Changing a minibinder against a CdiA tRNA nuclease domain

The starting design was a 65-residue minibinder set against a tRNA nuclease CdiA C-terminal domain-containing protein from Bacillota. Its second strand paired with a target strand, with its first helix on one side of that pairing and a long loop on the other. All structures and effects described here came from calculation, and none was measured in an experiment.

Target sequence: MVILKEKGYVDITTKSLKNKKYGVASVIDAKYFYDGKYKYYVDGKGVVLDYSSKEKEVAKWLANLFGETVYMLPRINYPEGIKTADYFFKNECWDLKTIKGKSRQVLYHAIYKNKTQSNNFIFDIVSNDLNIEKLNSQVQNLYNRKDTKFLQKIILRKENNIFIYKRK

Starting binder sequence: MRFTPDERRLAARARRAARRSGEPLRDPEFAGARRRVVVASSGPDPDAPYRLIIFVSPDDEDDDD

Computed backbone of the complex, before any changes:
Amino acid sequence: MVILKEKGYVDITTKSLKNKKYGVASVIDAKYFYDGKYKYYVDGKGVVLDYSSKEKEVAKWLANLFGETVYMLPRINYPEGIKTADYFFKNECWDLKTIKGKSRQVLYHAIYKNKTQSNNFIFDIVSNDLNIEKLNSQVQNLYNRKDTKFLQKIILRKENNIFIYKRK
Amino acid sequence: MRFTPDERRLAARARRAARRSGEPLRDPEFAGARRRVVVASSGPDPDAPYRLIIFVSPDDEDDDD
């Protein structure tokens, strides 16, 4: 779903990238969320842009690393029951999951309820107890499980290192 | 960017697996505009239902495999 790609908006993002303004990639507050049928414009009441400092920091890191714009997406309070991802990035929705625990199922528990919000996840690993071998094992399980079949892409950040997983 | 020893071992295994399977060593979606080398592979398990992509800087590009 492309929330900023509409008849009136589609050329702005692409034109900016093709104008060779590398380093101009930024974090932008989205004006609305488009779910493929309706636009939900930010109004401070029913549709609210209220992200955390961690969500903003990760967005800046992504934008800088890839030279591409990251959009901060709003939360929809009204109508009820509409879930939104945290970001629109690379023409897809992404959810940030900050991983503080160390259980063998911590990645699974972070995402298994999220299939309606996003198929793509950013895991920010802040636990010192999860080395990459343990994390890779948990990721393998996520791709093999039926109840996480919605999972497409993972961007995993650990101590400023990046590991990316993509479903074949 | 500095890998831990475990991370270096994973990157080396993924690179070797990619070379054996003929998978591309670069992923066009995540190659980015930065001067980082992207290694794309199926990870240590070529039958895995996913690709693992690891960013390696030019200074850390490893030829020991």

Binder Arg51 and Ile53 made backbone hydrogen bonds to target Lys166 and Ile164. In the binder's helix, Glu7 and Leu10 rested on target Ile132 and Phe163, while its loop placed Phe30 against target Phe66, Lys90, Ile164 and Lys166. Every change was made in the binder, on the running best, which at first was this design.

The first design changed Glu29 to Arg and Phe30 to Tyr, and predicted binding was weaker. Glu29 had formed salt bridges with target Lys153 and Lys166. Arginine lost them and put a positive charge beside Lys166, a plausible cost, while Tyr30 kept most of the old ring's packing.

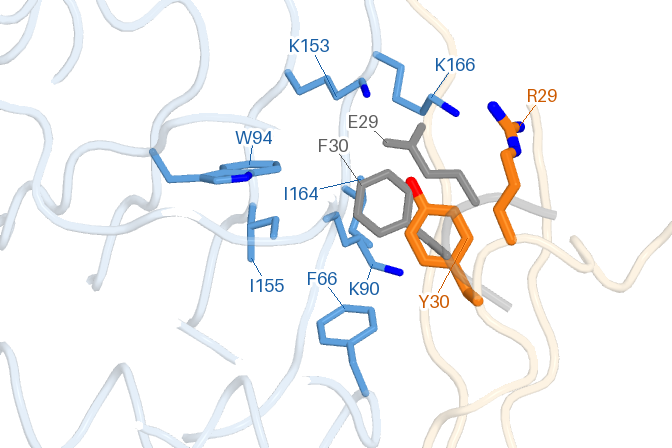
Glu29 to Arg and Phe30 to Tyr near target Phe66, Lys90, Lys153 and Lys166, with old side chains gray, new ones orange and target residues blue. Throughout, dashed lines are the polar contacts of just the one model drawn; the text follows the consensus of the predictions, so the two can differ.

Phe30 to Leu with Ile53 to Trp was predicted to be strongly deleterious. The binder could no longer be placed reliably. Both original side chains had lain against target Ile164 and Lys166, so shrinking one and enlarging the other may have spoiled a shared patch.

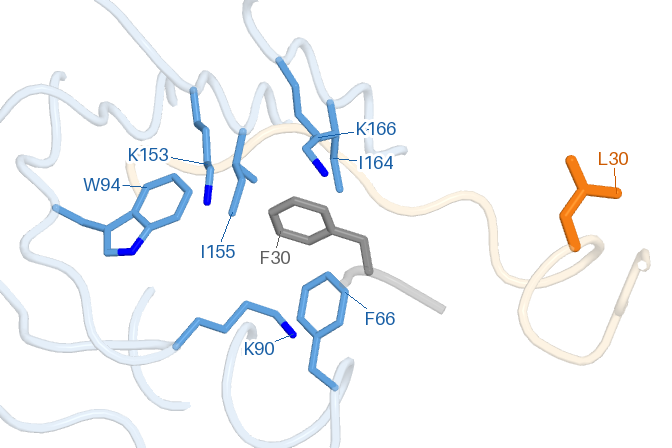
Phe30 to Leu, overlaid on the earlier pose, near target Phe66, Lys90 and Ile164.

With Tyr50 to Leu and Leu52 to Gln, computed binding went down. Leu50 still reached target Gln140, Tyr143 and Tyr165, as the tyrosine had, but Gln52 gave up the contact with Tyr165. This aromatic surface probably suited a nonpolar neighbor better than an amide.

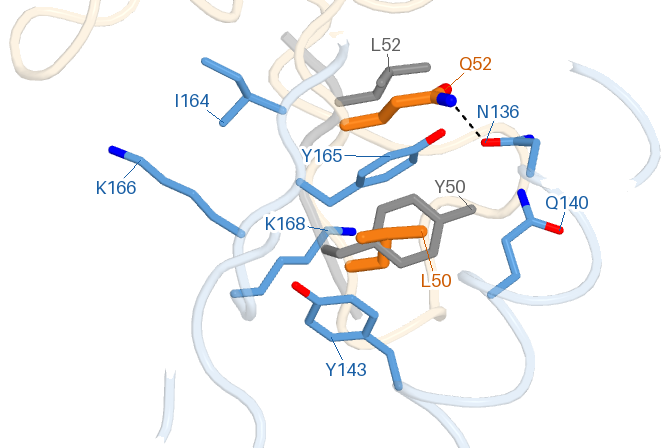
Tyr50 to Leu and Leu52 to Gln beside target Gln140, Tyr143 and Tyr165.

Arg2 to Ile with Phe30 to Tyr was predicted to be neutral and was not kept. Position 2 bonded to target Asn161 through its backbone, which isoleucine could do too, and Tyr30 retained the phenylalanine's partners. That made Arg29 the likelier liability in the first design.

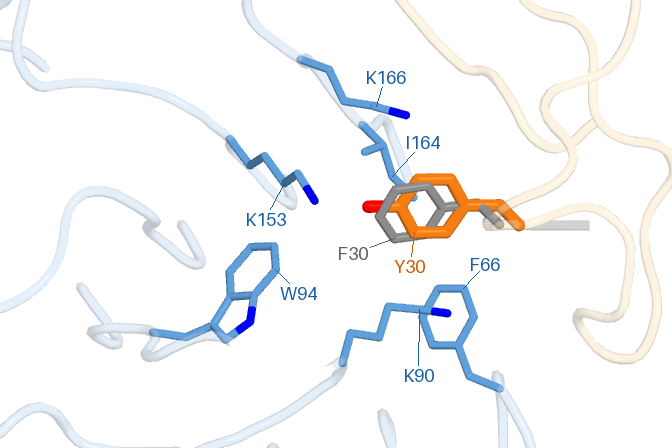
Phe30 to Tyr among target Phe66, Lys90, Ile164 and Lys166, with the old binder overlaid on the new pose.

Changing Phe30 to His and Arg51 to Val was predicted to impair binding severely. No dependable model of the complex emerged. Histidine offered a smaller, more polar ring to the patch around target Phe66, and valine lacked the long chain that had lain along target Lys168. Either could have mattered.

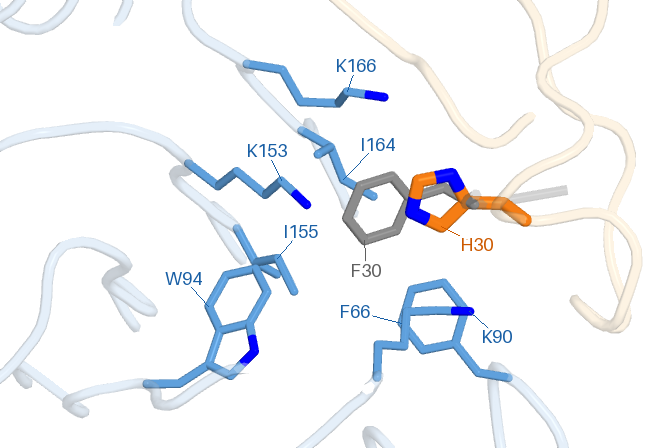
Phe30 to His near target Phe66, Lys90 and Ile164.

For Asp6 to Val with Arg51 to Gln, predicted binding was much weaker. Here too the binder's position was uncertain. Asp6 had only grazed target residues 131 to 133, so suspicion fell on the loss of Arg51, though that change was never tested alone.

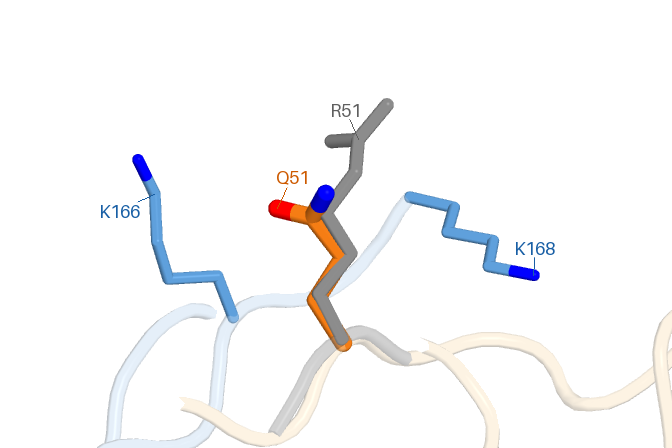
Arg51 to Gln beside target Lys166 and Lys168.

Asp27 to Tyr and Gly32 to Val together lowered computed binding. Valine gained packing on target Leu65, but Tyr27 lost the salt bridge to target Lys166, and binder Glu29 lost its bridge to Lys153. The new nonpolar contact apparently did not repay the lost charge pairs.

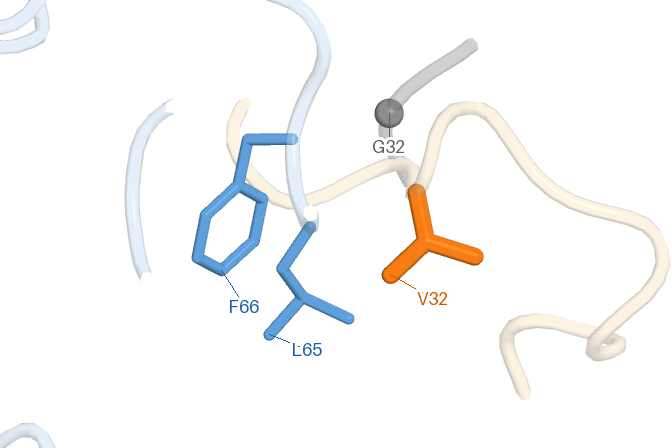
Gly32 to Val next to target Leu65 and Phe66.

Tyr50 to Arg with Arg51 to Trp was predicted to be deleterious. Both new residues made only glancing contact. The tyrosine's packing against the target helix went, as did backbone bonds from binder residues 46 and 48 to target Lys168 and from 51 to Lys166, suggesting that this end of the pairing had loosened.

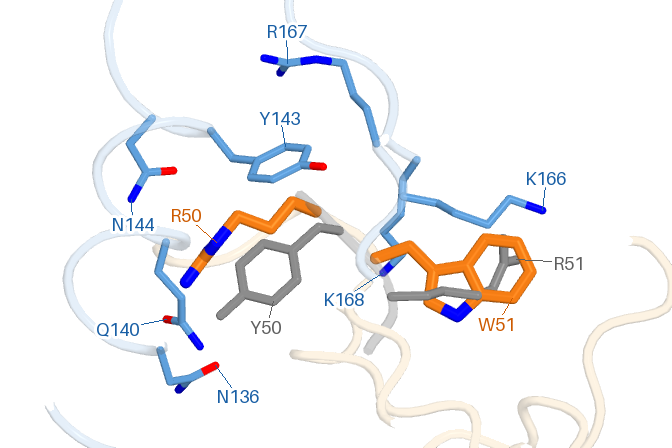
Tyr50 to Arg and Arg51 to Trp near target Gln140, Tyr143, Lys166 and Lys168.

Glu29 to Trp with Arg34 to Ser left predicted binding about level, so the running best stayed. Tryptophan traded the salt bridges for broad packing on target Phe66, Lys90, Trp94, Lys153 and Ile164. Ser34 bonded to the backbone of target Leu65, where arginine had bonded to Asn64. Gains and losses seemed to cancel.

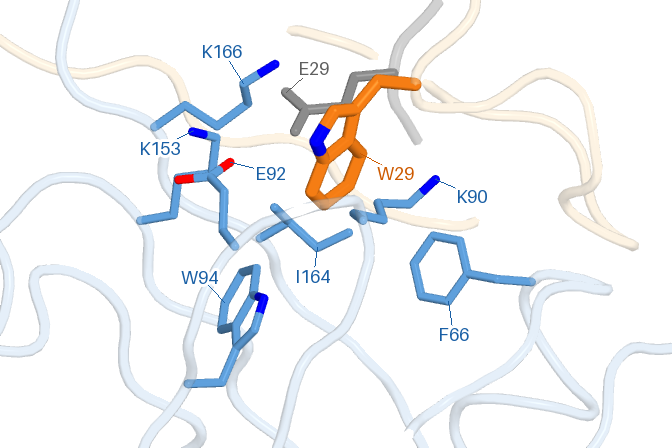
Glu29 to Trp among target Phe66, Lys90, Trp94 and Lys153.

Computed binding fell with Leu10 to Val and Ile53 to Ala. Val10 still touched target Ile132 but no longer Phe163. Ala53 kept its backbone bond to target Ile164 but lost the packing on Lys166. Both shorter side chains probably left nonpolar surface uncovered.

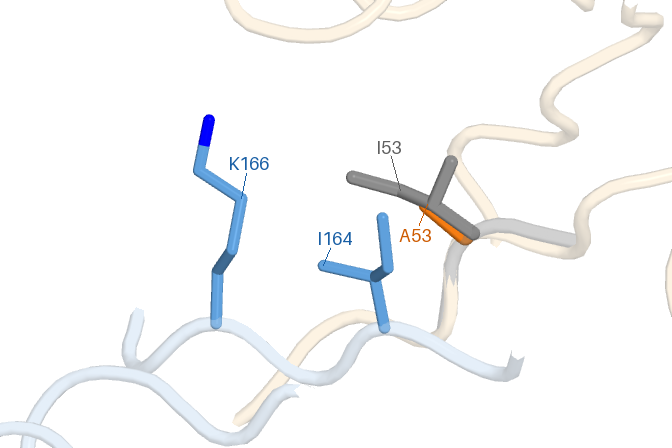
Ile53 to Ala opposite target Ile164 and Lys166.

Glu7 to Ser combined with Phe30 to Ala was predicted to be highly deleterious. The model settled on no trustworthy arrangement. Glu7 had packed on target Ile132 and Phe163 and bonded to Asn161, so losing it along with the Phe30 ring likely weakened both flanks at once.

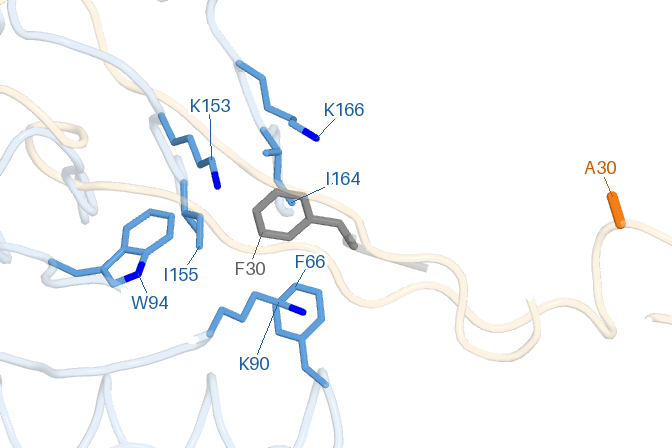
Phe30 to Ala, superposed on the earlier pose, near target Phe66, Lys90 and Ile164.

Leu10 to Phe with Gly32 to Asn was predicted to improve binding, and this design became the running best. Phe10 kept target Ile132 and Phe163 and extended to Asn136, while binder Phe3 also came onto Phe163. Where glycine had scarcely touched, Asn32 hydrogen-bonded to target Glu68 and the Phe66 backbone. Fuller packing, the new bonds or both could account for the gain.

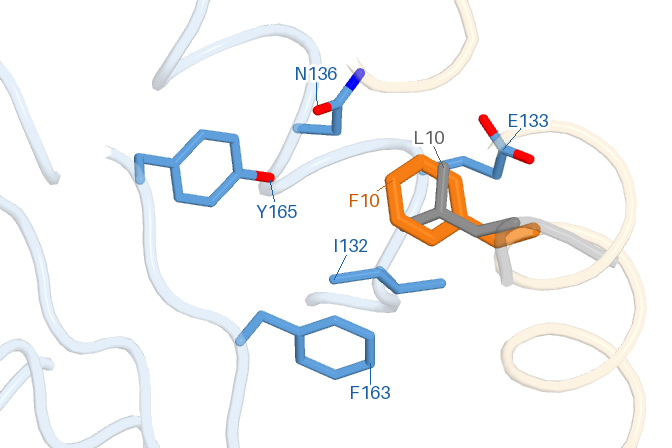
Leu10 to Phe against target Ile132, Asn136 and Phe163.

Glu23 to Pro and Tyr50 to Lys sent computed binding sharply down. No convincing docked position remained. Glu23 had by then only brushed target Lys168, whereas Tyr50 had bonded to target Gln140 and packed on Tyr143 and Tyr165. The missing ring was the more obvious loss, although proline may also have distorted the loop.

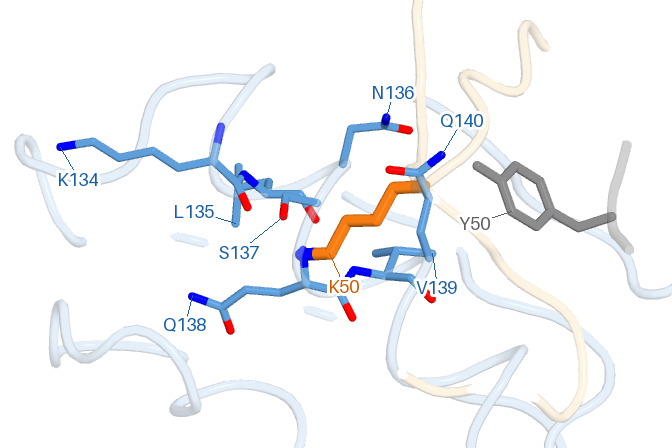
Tyr50 to Lys, overlaid on the earlier pose, near target Asn136, Ser137 and Gln140.

Arg34 to Asp with Phe55 to Ile was predicted to be neutral and was set aside. Asp34 lost the arginine's contact with target Tyr22. Ile55 no longer reached target Phe66, but stayed on Ile162 and Ile164 and added a backbone bond to Ile162. An aromatic ring seemed dispensable there.

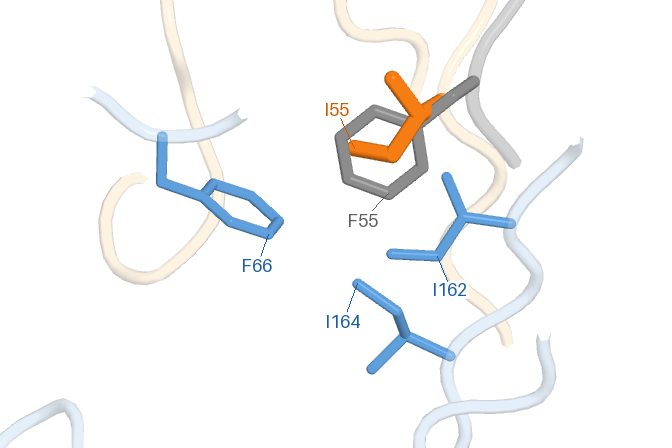
Phe55 to Ile by target Phe66, Ile162 and Ile164.

The design with Phe55 to Pro and Glu61 to Leu was predicted to be beneficial and took over as the running best. Proline held target Ile162 and Ile164 without reaching Phe66, and binder Arg36 gained packing on target Leu65. Position 61 had no lasting contact before or after. Proline may have stiffened the strand, but the contacts did not clearly explain the result.

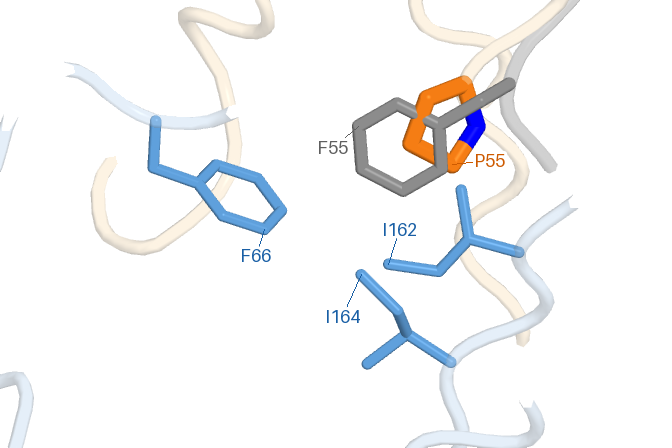
Phe55 to Pro by target Phe66, Ile162 and Ile164.

Predicted binding was far weaker after Glu29 to Ile and Tyr50 to Gln. The complex could not be modelled with confidence. Isoleucine could not form the salt bridges to target Lys153 and Lys166, and glutamine had no ring for target Tyr143 and Tyr165; their separate costs were unknown.

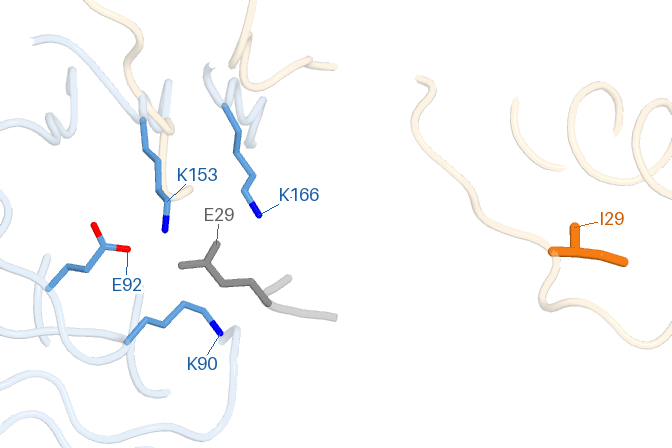
Glu29 to Ile, superposed on the earlier pose, near target Lys90, Glu92, Lys153 and Lys166.

Phe3 to Ser with Glu7 to Leu was predicted to impair binding greatly. Ser3 left target Asn161 and Phe163. Leu7 packed on both but could not make the glutamate's hydrogen bond to Asn161, and the backbone bond from binder Arg2 went too. The binder's N-terminus appeared to have lost its anchorage.

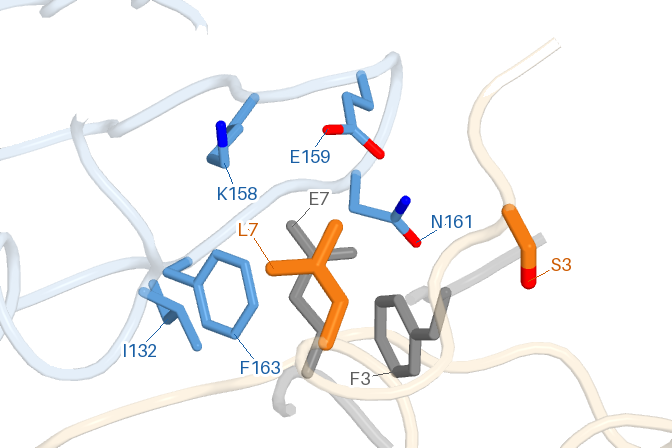
Phe3 to Ser and Glu7 to Leu near target Ile132, Glu159, Asn161 and Phe163.

With Phe10 to Tyr and Asn32 to Gln, computed binding dropped steeply. Tyr10 kept its packing and even bonded to target Asn136, while position 32 made only marginal contact before and after. Binder Phe3 slipped off target Phe163 and Arg36 off Leu65, but these shifts hardly explained so large a fall.

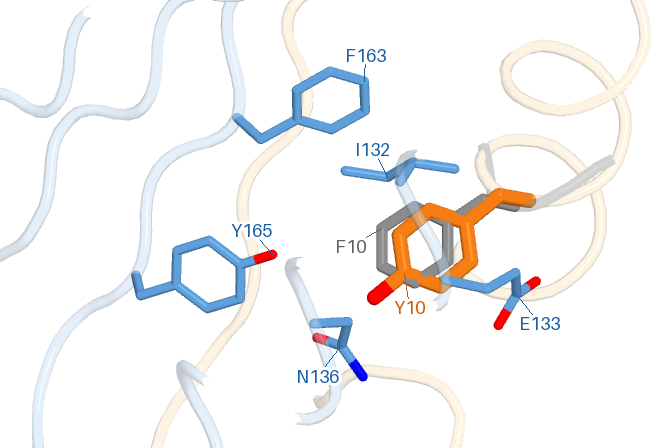
Phe10 to Tyr against target Ile132, Glu133, Asn136 and Phe163.

The overall best carried Leu10 to Phe, Gly32 to Asn, Phe55 to Pro and Glu61 to Leu. Its interface was modelled confidently and its predicted binding was much stronger than at the start, although the Asn32 hydrogen bonds had not persisted.

Final binder sequence: MRFTPDERRFAARARRAARRSGEPLRDPEFANARRRVVVASSGPDPDAPYRLIIPVSPDDLDDDD

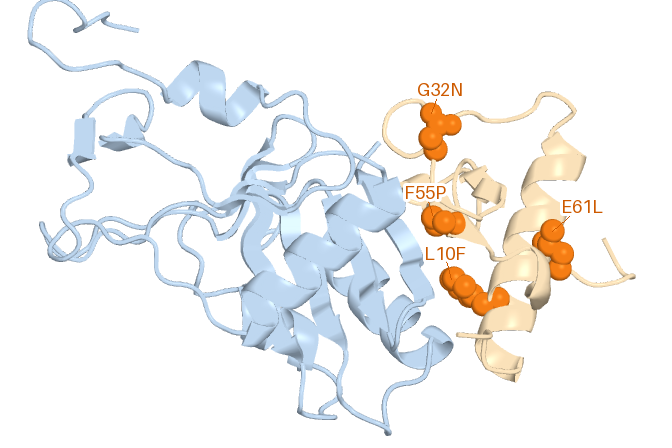
The final complex, with the target pale blue, the binder pale orange and the changed side chains as orange spheres.

Since changes always came in pairs, preferences at single positions remained inferences. The predictions favored a binder strand paired with target Ile164 to Lys168, with Tyr50 against the target's tyrosines, Arg51 along its Lys168, and nonpolar Leu52 and Ile53. Binder position 55 accepted compact isoleucine or proline.

On one flank, they favored binder Phe3, Glu7 and Phe10 around target Ile132, Asn161 and Phe163. On the other, they favored phenylalanine or tyrosine at binder position 30 and acids at 27 and 29 facing the target's lysines, with tryptophan a tolerated alternative at 29. The things to avoid were a positive charge at 29, smaller side chains at 3, 7, 30 or 53, valine or tyrosine at 10, and replacing Tyr50 or Arg51.